Student: A tryptophan stands out at this site, with a second one nearby and a stretch of leucines and valines alongside. The target is a regulator protein from Streptomyces, possibly just one domain, and the binder has 68 residues.

Target: MLTGADAELLVAGATGAHLDPSMLRPADPLDVVLRILNNVRAWAAARPERSDVALWAVELSLLLPSHPARLRYERAQLLVGRGDFLGGAVELEAYAEVLGAVDEGAADRVRGEAHAARAMLN

Starting binder: MRFLKALRKYSPKMRRLLIYIFAIAYKAAGGDEEFARLFGFDDEDEEFLSSFPVDREEVKRILLSFAQ

Predicted structure:
């Protein structure tokens, strides 16, 4: 018989989320918020027509001091995918500057993405 | 309201923040049933979240008040 805790563990496994014992203890409130928003983003990732939900969730996550830096890239890609080519390109260029400090090859690829987005503008 | 009652373990400020986040996300998702299953919302949770007045700027204000 599955308990509520067992059902939550099973659902987390099905979505690819990893649970460890530290995640089951009282956590910093902002970490709780980030985890919830990660699940919202995961739900939206399988639903291209819901990119507005993904964008809202990522923009709110970026207000958290502990957010992963790659969320800036995720936001930029959402902007491009939603037709905001200039906004997306500007953000891709900004992210490439940060990324270039640790991985020049990846930064060059991101700059290529920004160039492609700008090309959509005429 | 099984899931929303579980939020009682949080401070009133944190509980309010989470309710705003859930209400905004649930309404933006169009009340999607797979979304509701992801967070364990029962019928009463969904009714509450559907009727809850959303304020995206209030969410930001509350969130930033934790970060200071």
């Amino acid at each position: 018989m599955l308990t509520g805790a067992d059902a939550e563990l099973l659902v987390a496994g099905a979505t690819g989320a990893h649970l460890d014992p530290s995640m089951l203890r009282p956590a910093d409130p902002l970490d709780v918020v980030l985890r919830i928003l990660n699940n919202v983003r995961a739900w939206a990732a399988a639903r291209p027509e819901r990119s507005d939900v993904a964008l809202w969730a990522v923009e709110l996550s970026l207000l958290l001091p502990s957010h992963p830096a790659r969320l800036r890239y995720e936001r930029a890609q959402l902007l491009v995918g939603r037709g905001d080519f200039l906004g997306g390109a500007v953000e891709l260029e900004a992210y490439a500057e940060v990324l270039g400090a640790v991985d020049e090859g990846a930064a060059d690829r991101v700059r290529g993405e920004a160039h492609a987005a700008r090309a959509m503008l005429n | 309201m099984r899931f929303l009652k579980a939020l009682r373990k949080y401070s009133p400020k944190m509980r309010r923040l989470l309710i705003y986040i859930f209400a905004i996300a649930y309404k933006a998702a169009g009340g999607d049933e797979e979304f509701a299953r992801l967070f364990g919302f029962d019928d009463e949770d969904e009714e509450f979240l559907s009727s809850f007045p959303v304020d995206r700027e209030e969410v930001k204000r509350i969130l930033l008040s934790f970060a200071q």

Tutor: Every structure and binding outcome here is a computed prediction, not a measurement. Binder helices 2, 3 and 5 cover the site, with helix 2 reaching both target tryptophans, Trp56 and Trp43. Each step mutates the running best, initially the starting binder.

Student: What happens with serine in place of Leu18, serine in place of Asp32 and histidine in place of Phe39?

Tutor: They are expected to reduce affinity sharply, and no reliable binding arrangement emerges. Originally, loop residue Asp32 hydrogen-bonds to target Trp43, Phe39 in helix 3 covers target Asn39 and Val40, and Leu18 grazes the site. More polar replacements for the two hydrophobic residues may weaken that cover.

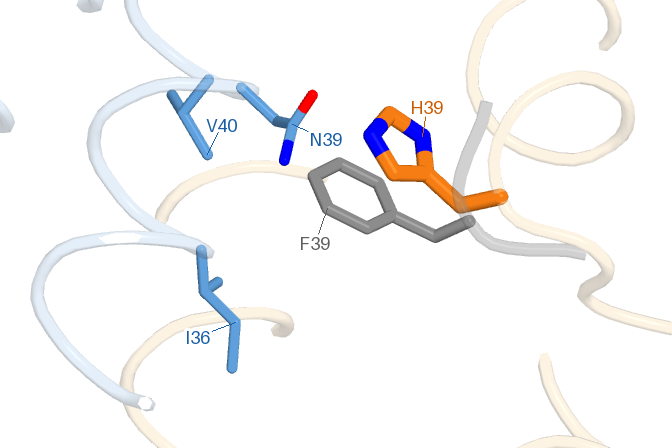
Histidine in place of Phe39, overlaid on the earlier pose near target Ile36, Asn39 and Val40, with the old side chain gray, the new orange and target residues blue. Each close-up shows one of several predicted models, with close polar atoms joined by dashes; the discussion ignores those that don't recur across predictions.

Student: And asparagine in place of Ile21, methionine in place of Phe22 and glutamine in place of binder Leu63?

Tutor: A large reduction in affinity is expected, with no dependable placement. In helix 2, Ile21 normally meets target Val33 and Leu60, and Phe22 meets target Ile36. Binder Leu63, in helix 5, nestles among target Leu60, Leu63 and Leu64. Polar amides probably suit this oily surface poorly.

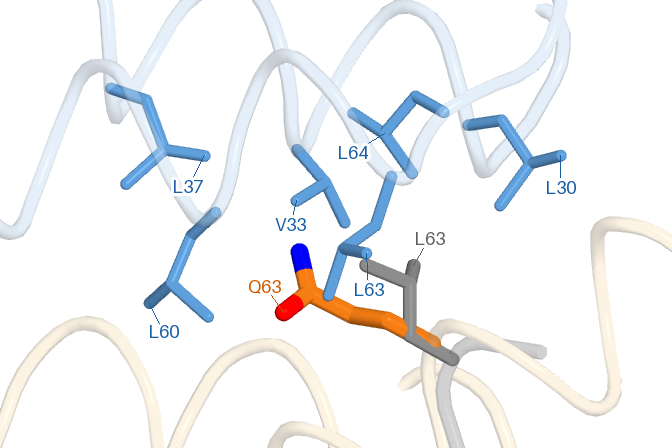
Glutamine in place of binder Leu63, near target Leu60, Leu63 and Leu64.

Student: What about tryptophan in place of Leu18, methionine in place of Phe22 and valine in place of Phe35?

Tutor: These too are expected to reduce affinity greatly, leaving the binder's position uncertain. The step removes two rings, Phe22 from target Ile36 and Phe35 from target Val40 and Trp43. Valine may be too short, and the added tryptophan may crowd its neighbours.

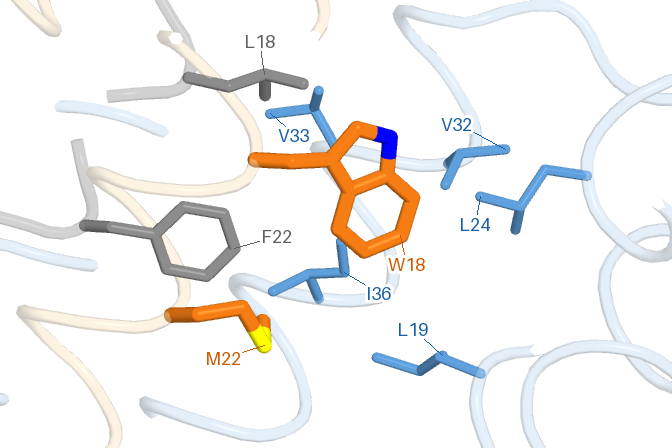
Tryptophan in place of Leu18 and methionine in place of Phe22, near target Val32, Val33 and Ile36.

Student: Aspartate in place of Glu34, with methionine in place of Ala67?

Tutor: Expected affinity is about unchanged, so the starting binder stays. Aspartate keeps the negative charge and the salt bridge to target Arg47. Methionine adds target Leu63 and Leu64 to alanine's contact with Pro65, without evident benefit.

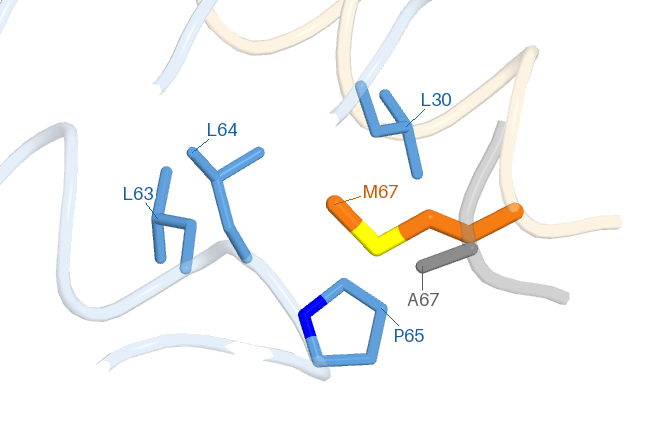
Methionine in place of Ala67, near target Leu63, Leu64 and Pro65.

Student: How about valine in place of Met14, isoleucine in place of Phe35 and leucine in place of Phe66?

Tutor: This step is expected to reduce affinity substantially. The binder shifts: position 14 keeps target Pro29 but loses Val32 and Val33, while position 35 keeps target Trp43 but loses Val40. Position 66 still meets target Leu30. All remain hydrophobic, suggesting that reach and shape matter too.

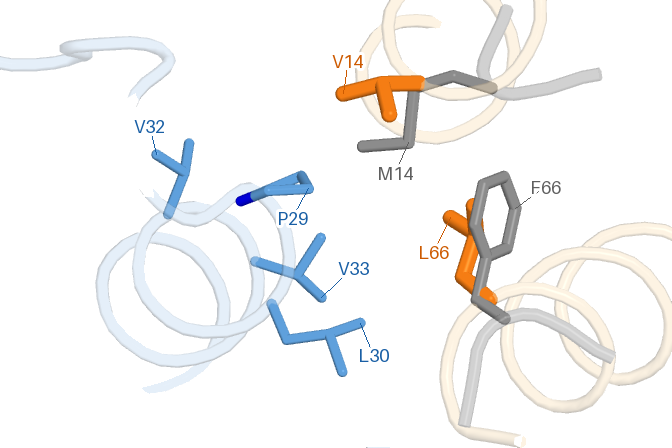
Valine in place of Met14 and leucine in place of Phe66, near target Pro29, Leu30, Val32 and Val33.

Student: Valine in place of Leu18, arginine in place of Ile24 and aspartate in place of Ala25?

Tutor: Affinity is expected to be much reduced, and no convincing complex forms. Ile24 and Ala25 in helix 2 both lie against target Trp56, with Ala25 also touching target Val40. Burying charge there is probably costly, because charged groups must shed their water.

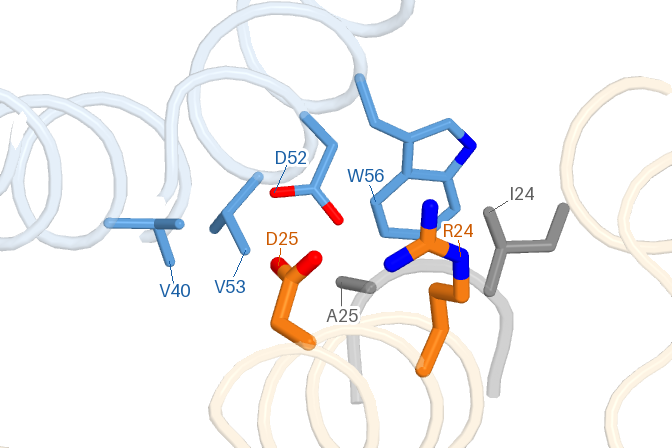
Aspartate in place of Ala25 and arginine in place of Ile24, near target Val40 and Trp56.

Student: What comes of methionine in place of Ala28 and proline in place of Arg56?

Tutor: The pair is expected to enhance affinity and gives the new running best. Ala28 in helix 2 only brushes the target, whereas methionine lies against target Asp52, Val53 and Trp56, with a backbone hydrogen bond to Arg50. Proline gives up binder Arg56's contact with target Trp56. Methionine's longer, flexible chain plausibly fills unused space, though neither mutation is tested alone.

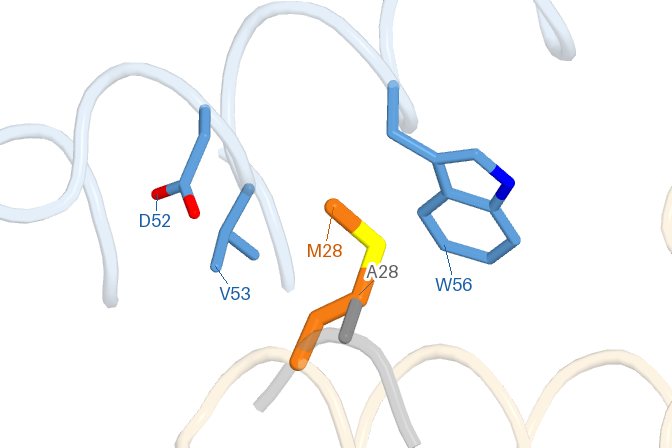
Methionine in place of Ala28, near target Asp52, Val53 and Trp56.

Student: And leucine in place of Met14, aspartate in place of Ser65 and methionine in place of Ala67?

Tutor: Enhanced affinity is expected, and all three carry forward. Position 67 trades target Pro65 for Leu30 and Leu64. Leu14 keeps target Pro29 but loses Val32, and position 65 has no lasting contact either way. Binder Leu18 also settles onto target Ile36. Since Met67 appeared earlier without a gain, it cannot simply take the credit.

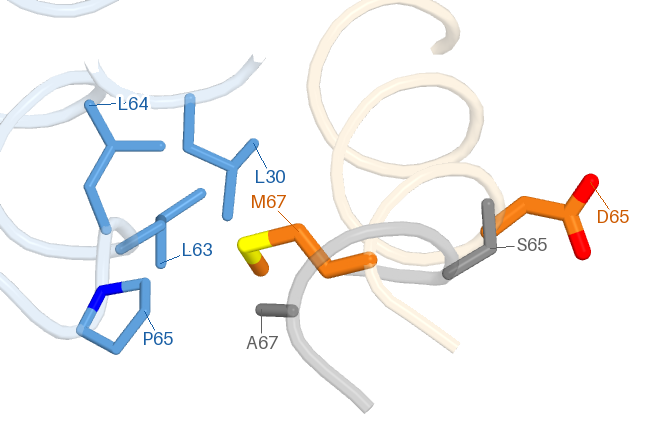
Methionine in place of Ala67 and aspartate in place of Ser65, with target Leu30, Leu64 and Pro65.

Student: Tyrosine in place of Leu18, leucine in place of Ala29 and valine in place of Phe35?

Tutor: They are expected to reduce affinity. The binder shifts, Tyr18 exchanges target Ile36 for Pro29, and Val35 loses steady contact. Leu29 adds target Val40, but binder Asp32 loses its hydrogen bond to target Trp43. The added bulk apparently cannot replace the missing ring.

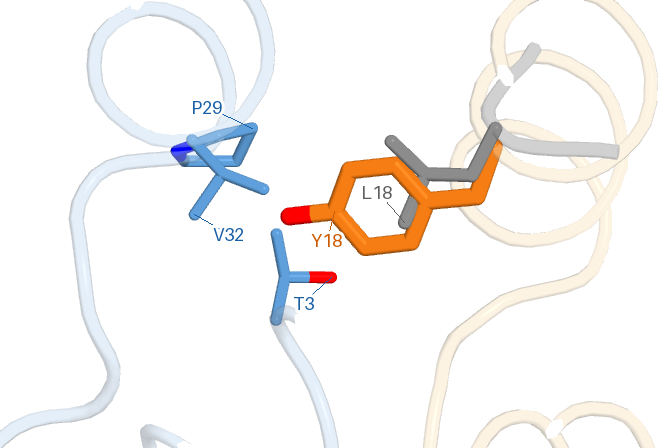
Tyrosine in place of Leu18, near target Pro29 and Val32, with the old binder overlaid on the new pose.

Student: What about lysine in place of Leu18, tyrosine in place of Phe22 and glutamine in place of Phe39?

Tutor: Reduced affinity is expected here too. Lys18 and Tyr22 both retain target Ile36, but Gln39 loses target Val40 and only skims Asn39, which binder Leu38 also releases. Looser packing along helix 3 is a plausible cause.

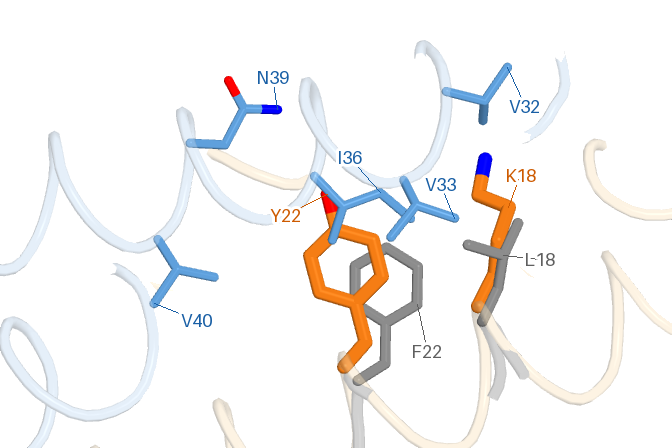
Lysine in place of Leu18 and tyrosine in place of Phe22, near target Val32 and Ile36.

Student: Aspartate in place of Glu34 and alanine in place of Leu38?

Tutor: Predicted affinity holds roughly level, and neither is kept. The shorter side chains give up the salt bridge to target Arg47 and the contact with target Asn39. A new salt bridge from binder Asp32 to target Arg50 may compensate.

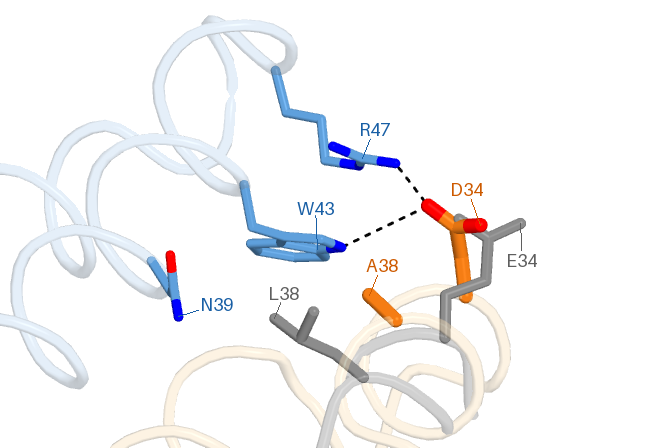
Aspartate in place of Glu34 and alanine in place of Leu38, near target Asn39, Trp43 and Arg47.

Student: How do leucine in place of Met28, tyrosine in place of Ala29 and tyrosine in place of Phe39 fare?

Tutor: Together they are expected to reduce affinity steeply. Leu28 keeps target Val53 but loses Asp52 and Trp56, while Tyr29 adds target Val53. Tyr39 hydrogen-bonds to target Asn39 but leaves Val40. The lost hydrophobic cover may outweigh the new bond.

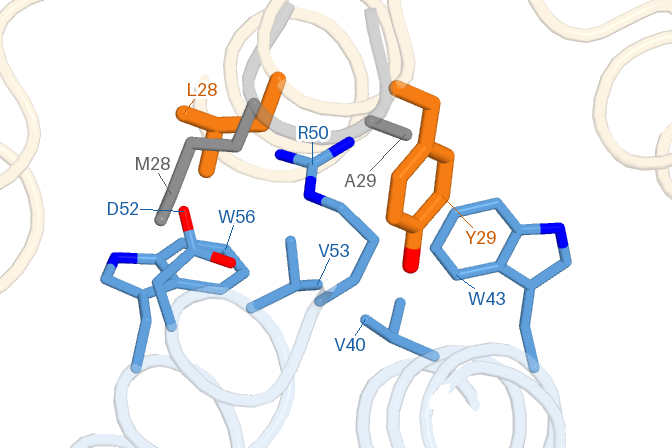
Leucine in place of Met28 and tyrosine in place of Ala29, near target Trp43, Val53 and Trp56.

Student: Methionine in place of Ile21, glutamate in place of Ala25 and glycine in place of Leu38?

Tutor: The expected reduction in affinity is large. Position 21 moves from target Leu60 to Val33 and Leu37. Glu25 brings a charge against target Val40 and Trp56, probably unfavorably, as with aspartate earlier. Gly38 loses target Asn39, and glycine tends to destabilize helices.

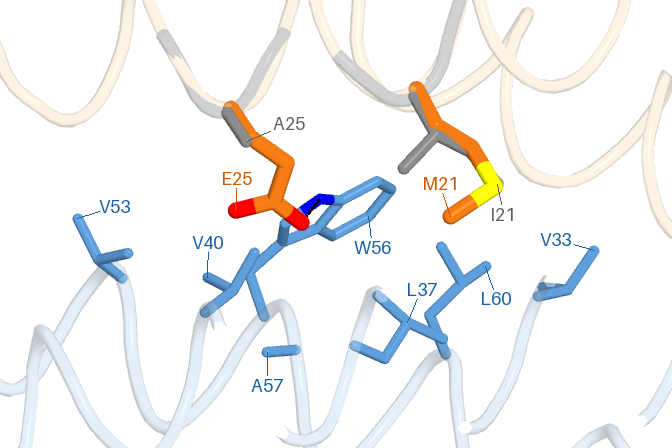
Methionine in place of Ile21 and glutamate in place of Ala25, near target Val33, Leu37, Val40 and Trp56.

Student: And leucine in place of Phe35 with tyrosine in place of Phe39?

Tutor: That pair is expected to reduce affinity severely. Leu35 keeps target Trp43 but loses Val40. Tyr39 retains its packing and adds hydrogen bonds to the target backbone at Ile36 and Val40. The contacts don't readily explain so large a loss.

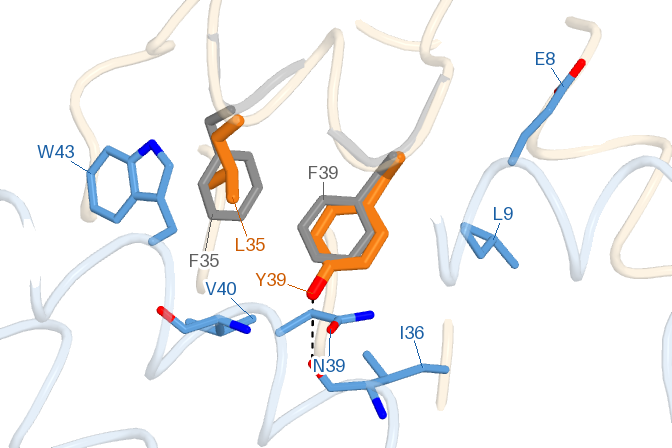
Tyrosine in place of Phe39 and leucine in place of Phe35, near target Ile36, Val40 and Trp43, with the old binder overlaid on the new pose.

Student: Tryptophan in place of Phe35, threonine in place of Phe39 and tyrosine in place of Met67?

Tutor: Greatly reduced affinity is expected, with no trustworthy fit. Both phenylalanines over target Val40 disappear, as does the methionine against target Leu30 and Leu64. Threonine may be too small and the new rings too bulky.

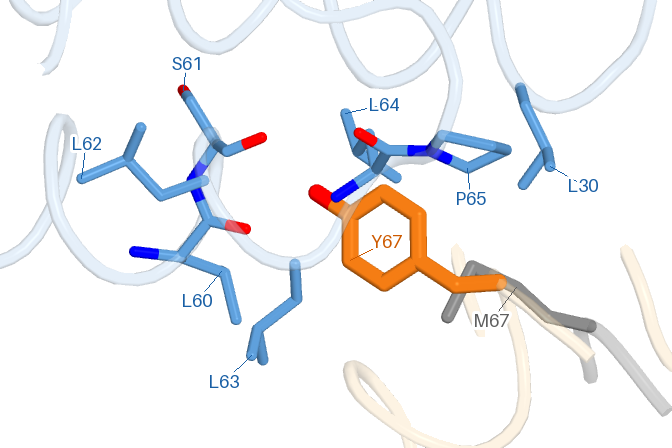
Tyrosine in place of Met67, overlaid on the earlier pose near target Leu30 and Leu64.

Student: What about leucine in place of Tyr10, lysine in place of Asp32 and leucine in place of Phe39?

Tutor: They are expected to reduce affinity heavily, and the binder's placement is unresolved. Tyr10, in a loop, only grazes target Val32 beforehand. Lysine reverses the charge of the residue bonded to target Trp43, near the target's arginines, and leucine may cover target Val40 less well than a ring.

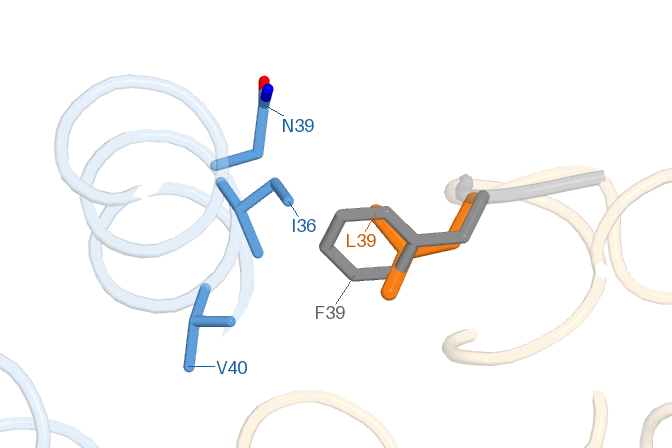
Leucine in place of Phe39, overlaid on the earlier pose near target Ile36, Asn39 and Val40.

Student: Serine in place of Ala6, arginine in place of Lys13 and alanine in place of Ile24?

Tutor: This step is expected to enhance affinity, and all three are kept. Positions 6 and 13 make no lasting target contact before or after. Ala24 still touches target Trp56, and binder Pro56 now rests against that tryptophan with a backbone hydrogen bond. Alanine may allow a closer approach, although its effect isn't isolated.

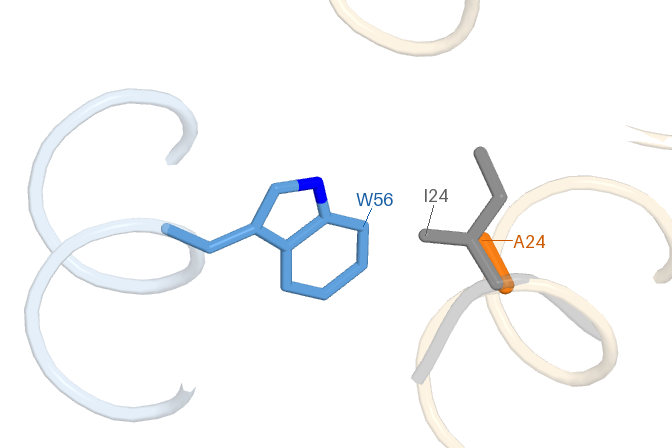
Alanine in place of Ile24, beside target Trp56.

Student: Which design is best overall?

Tutor: That one, with predicted affinity far above the start. It carries Ser6, Arg13, Leu14, Ala24, Met28, Pro56, Asp65 and Met67.

Final binder: MRFLKSLRKYSPRLRRLLIYIFAAAYKMAGGDEEFARLFGFDDEDEEFLSSFPVDPEEVKRILLDFMQ

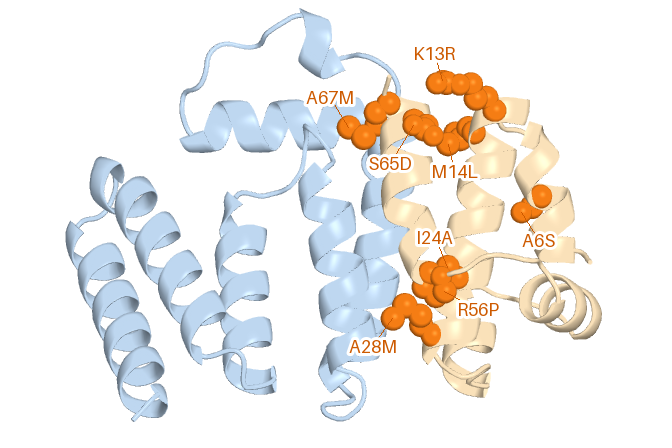
The final complex, with the target pale blue, the binder pale orange and side chains that differ from the start as orange spheres.

Student: So what does this target want from a binder?

Tutor: The predictions favor a closely fitted hydrophobic face. Around target Trp56, that means small side chains at binder positions 24 and 25, a flexible methionine at 28, and Pro56 alongside. Over target Val40 and Trp43, they favor binder Phe35 and Phe39, with a small Ala29 and a hydrogen-bonding Asp32. Binder Leu18, Ile21 and Phe22 cover target Val32, Val33 and Ile36, while binder Leu63, Phe66 and Met67 meet the target's leucines. Binder positions 34 and 38 appear more tolerant.

They disfavor charge at binder position 25, polar amides at 21 and 63, and replacing Phe35 or Phe39, even with similar residues. Because the mutations always come in groups, each of these preferences remains an inference.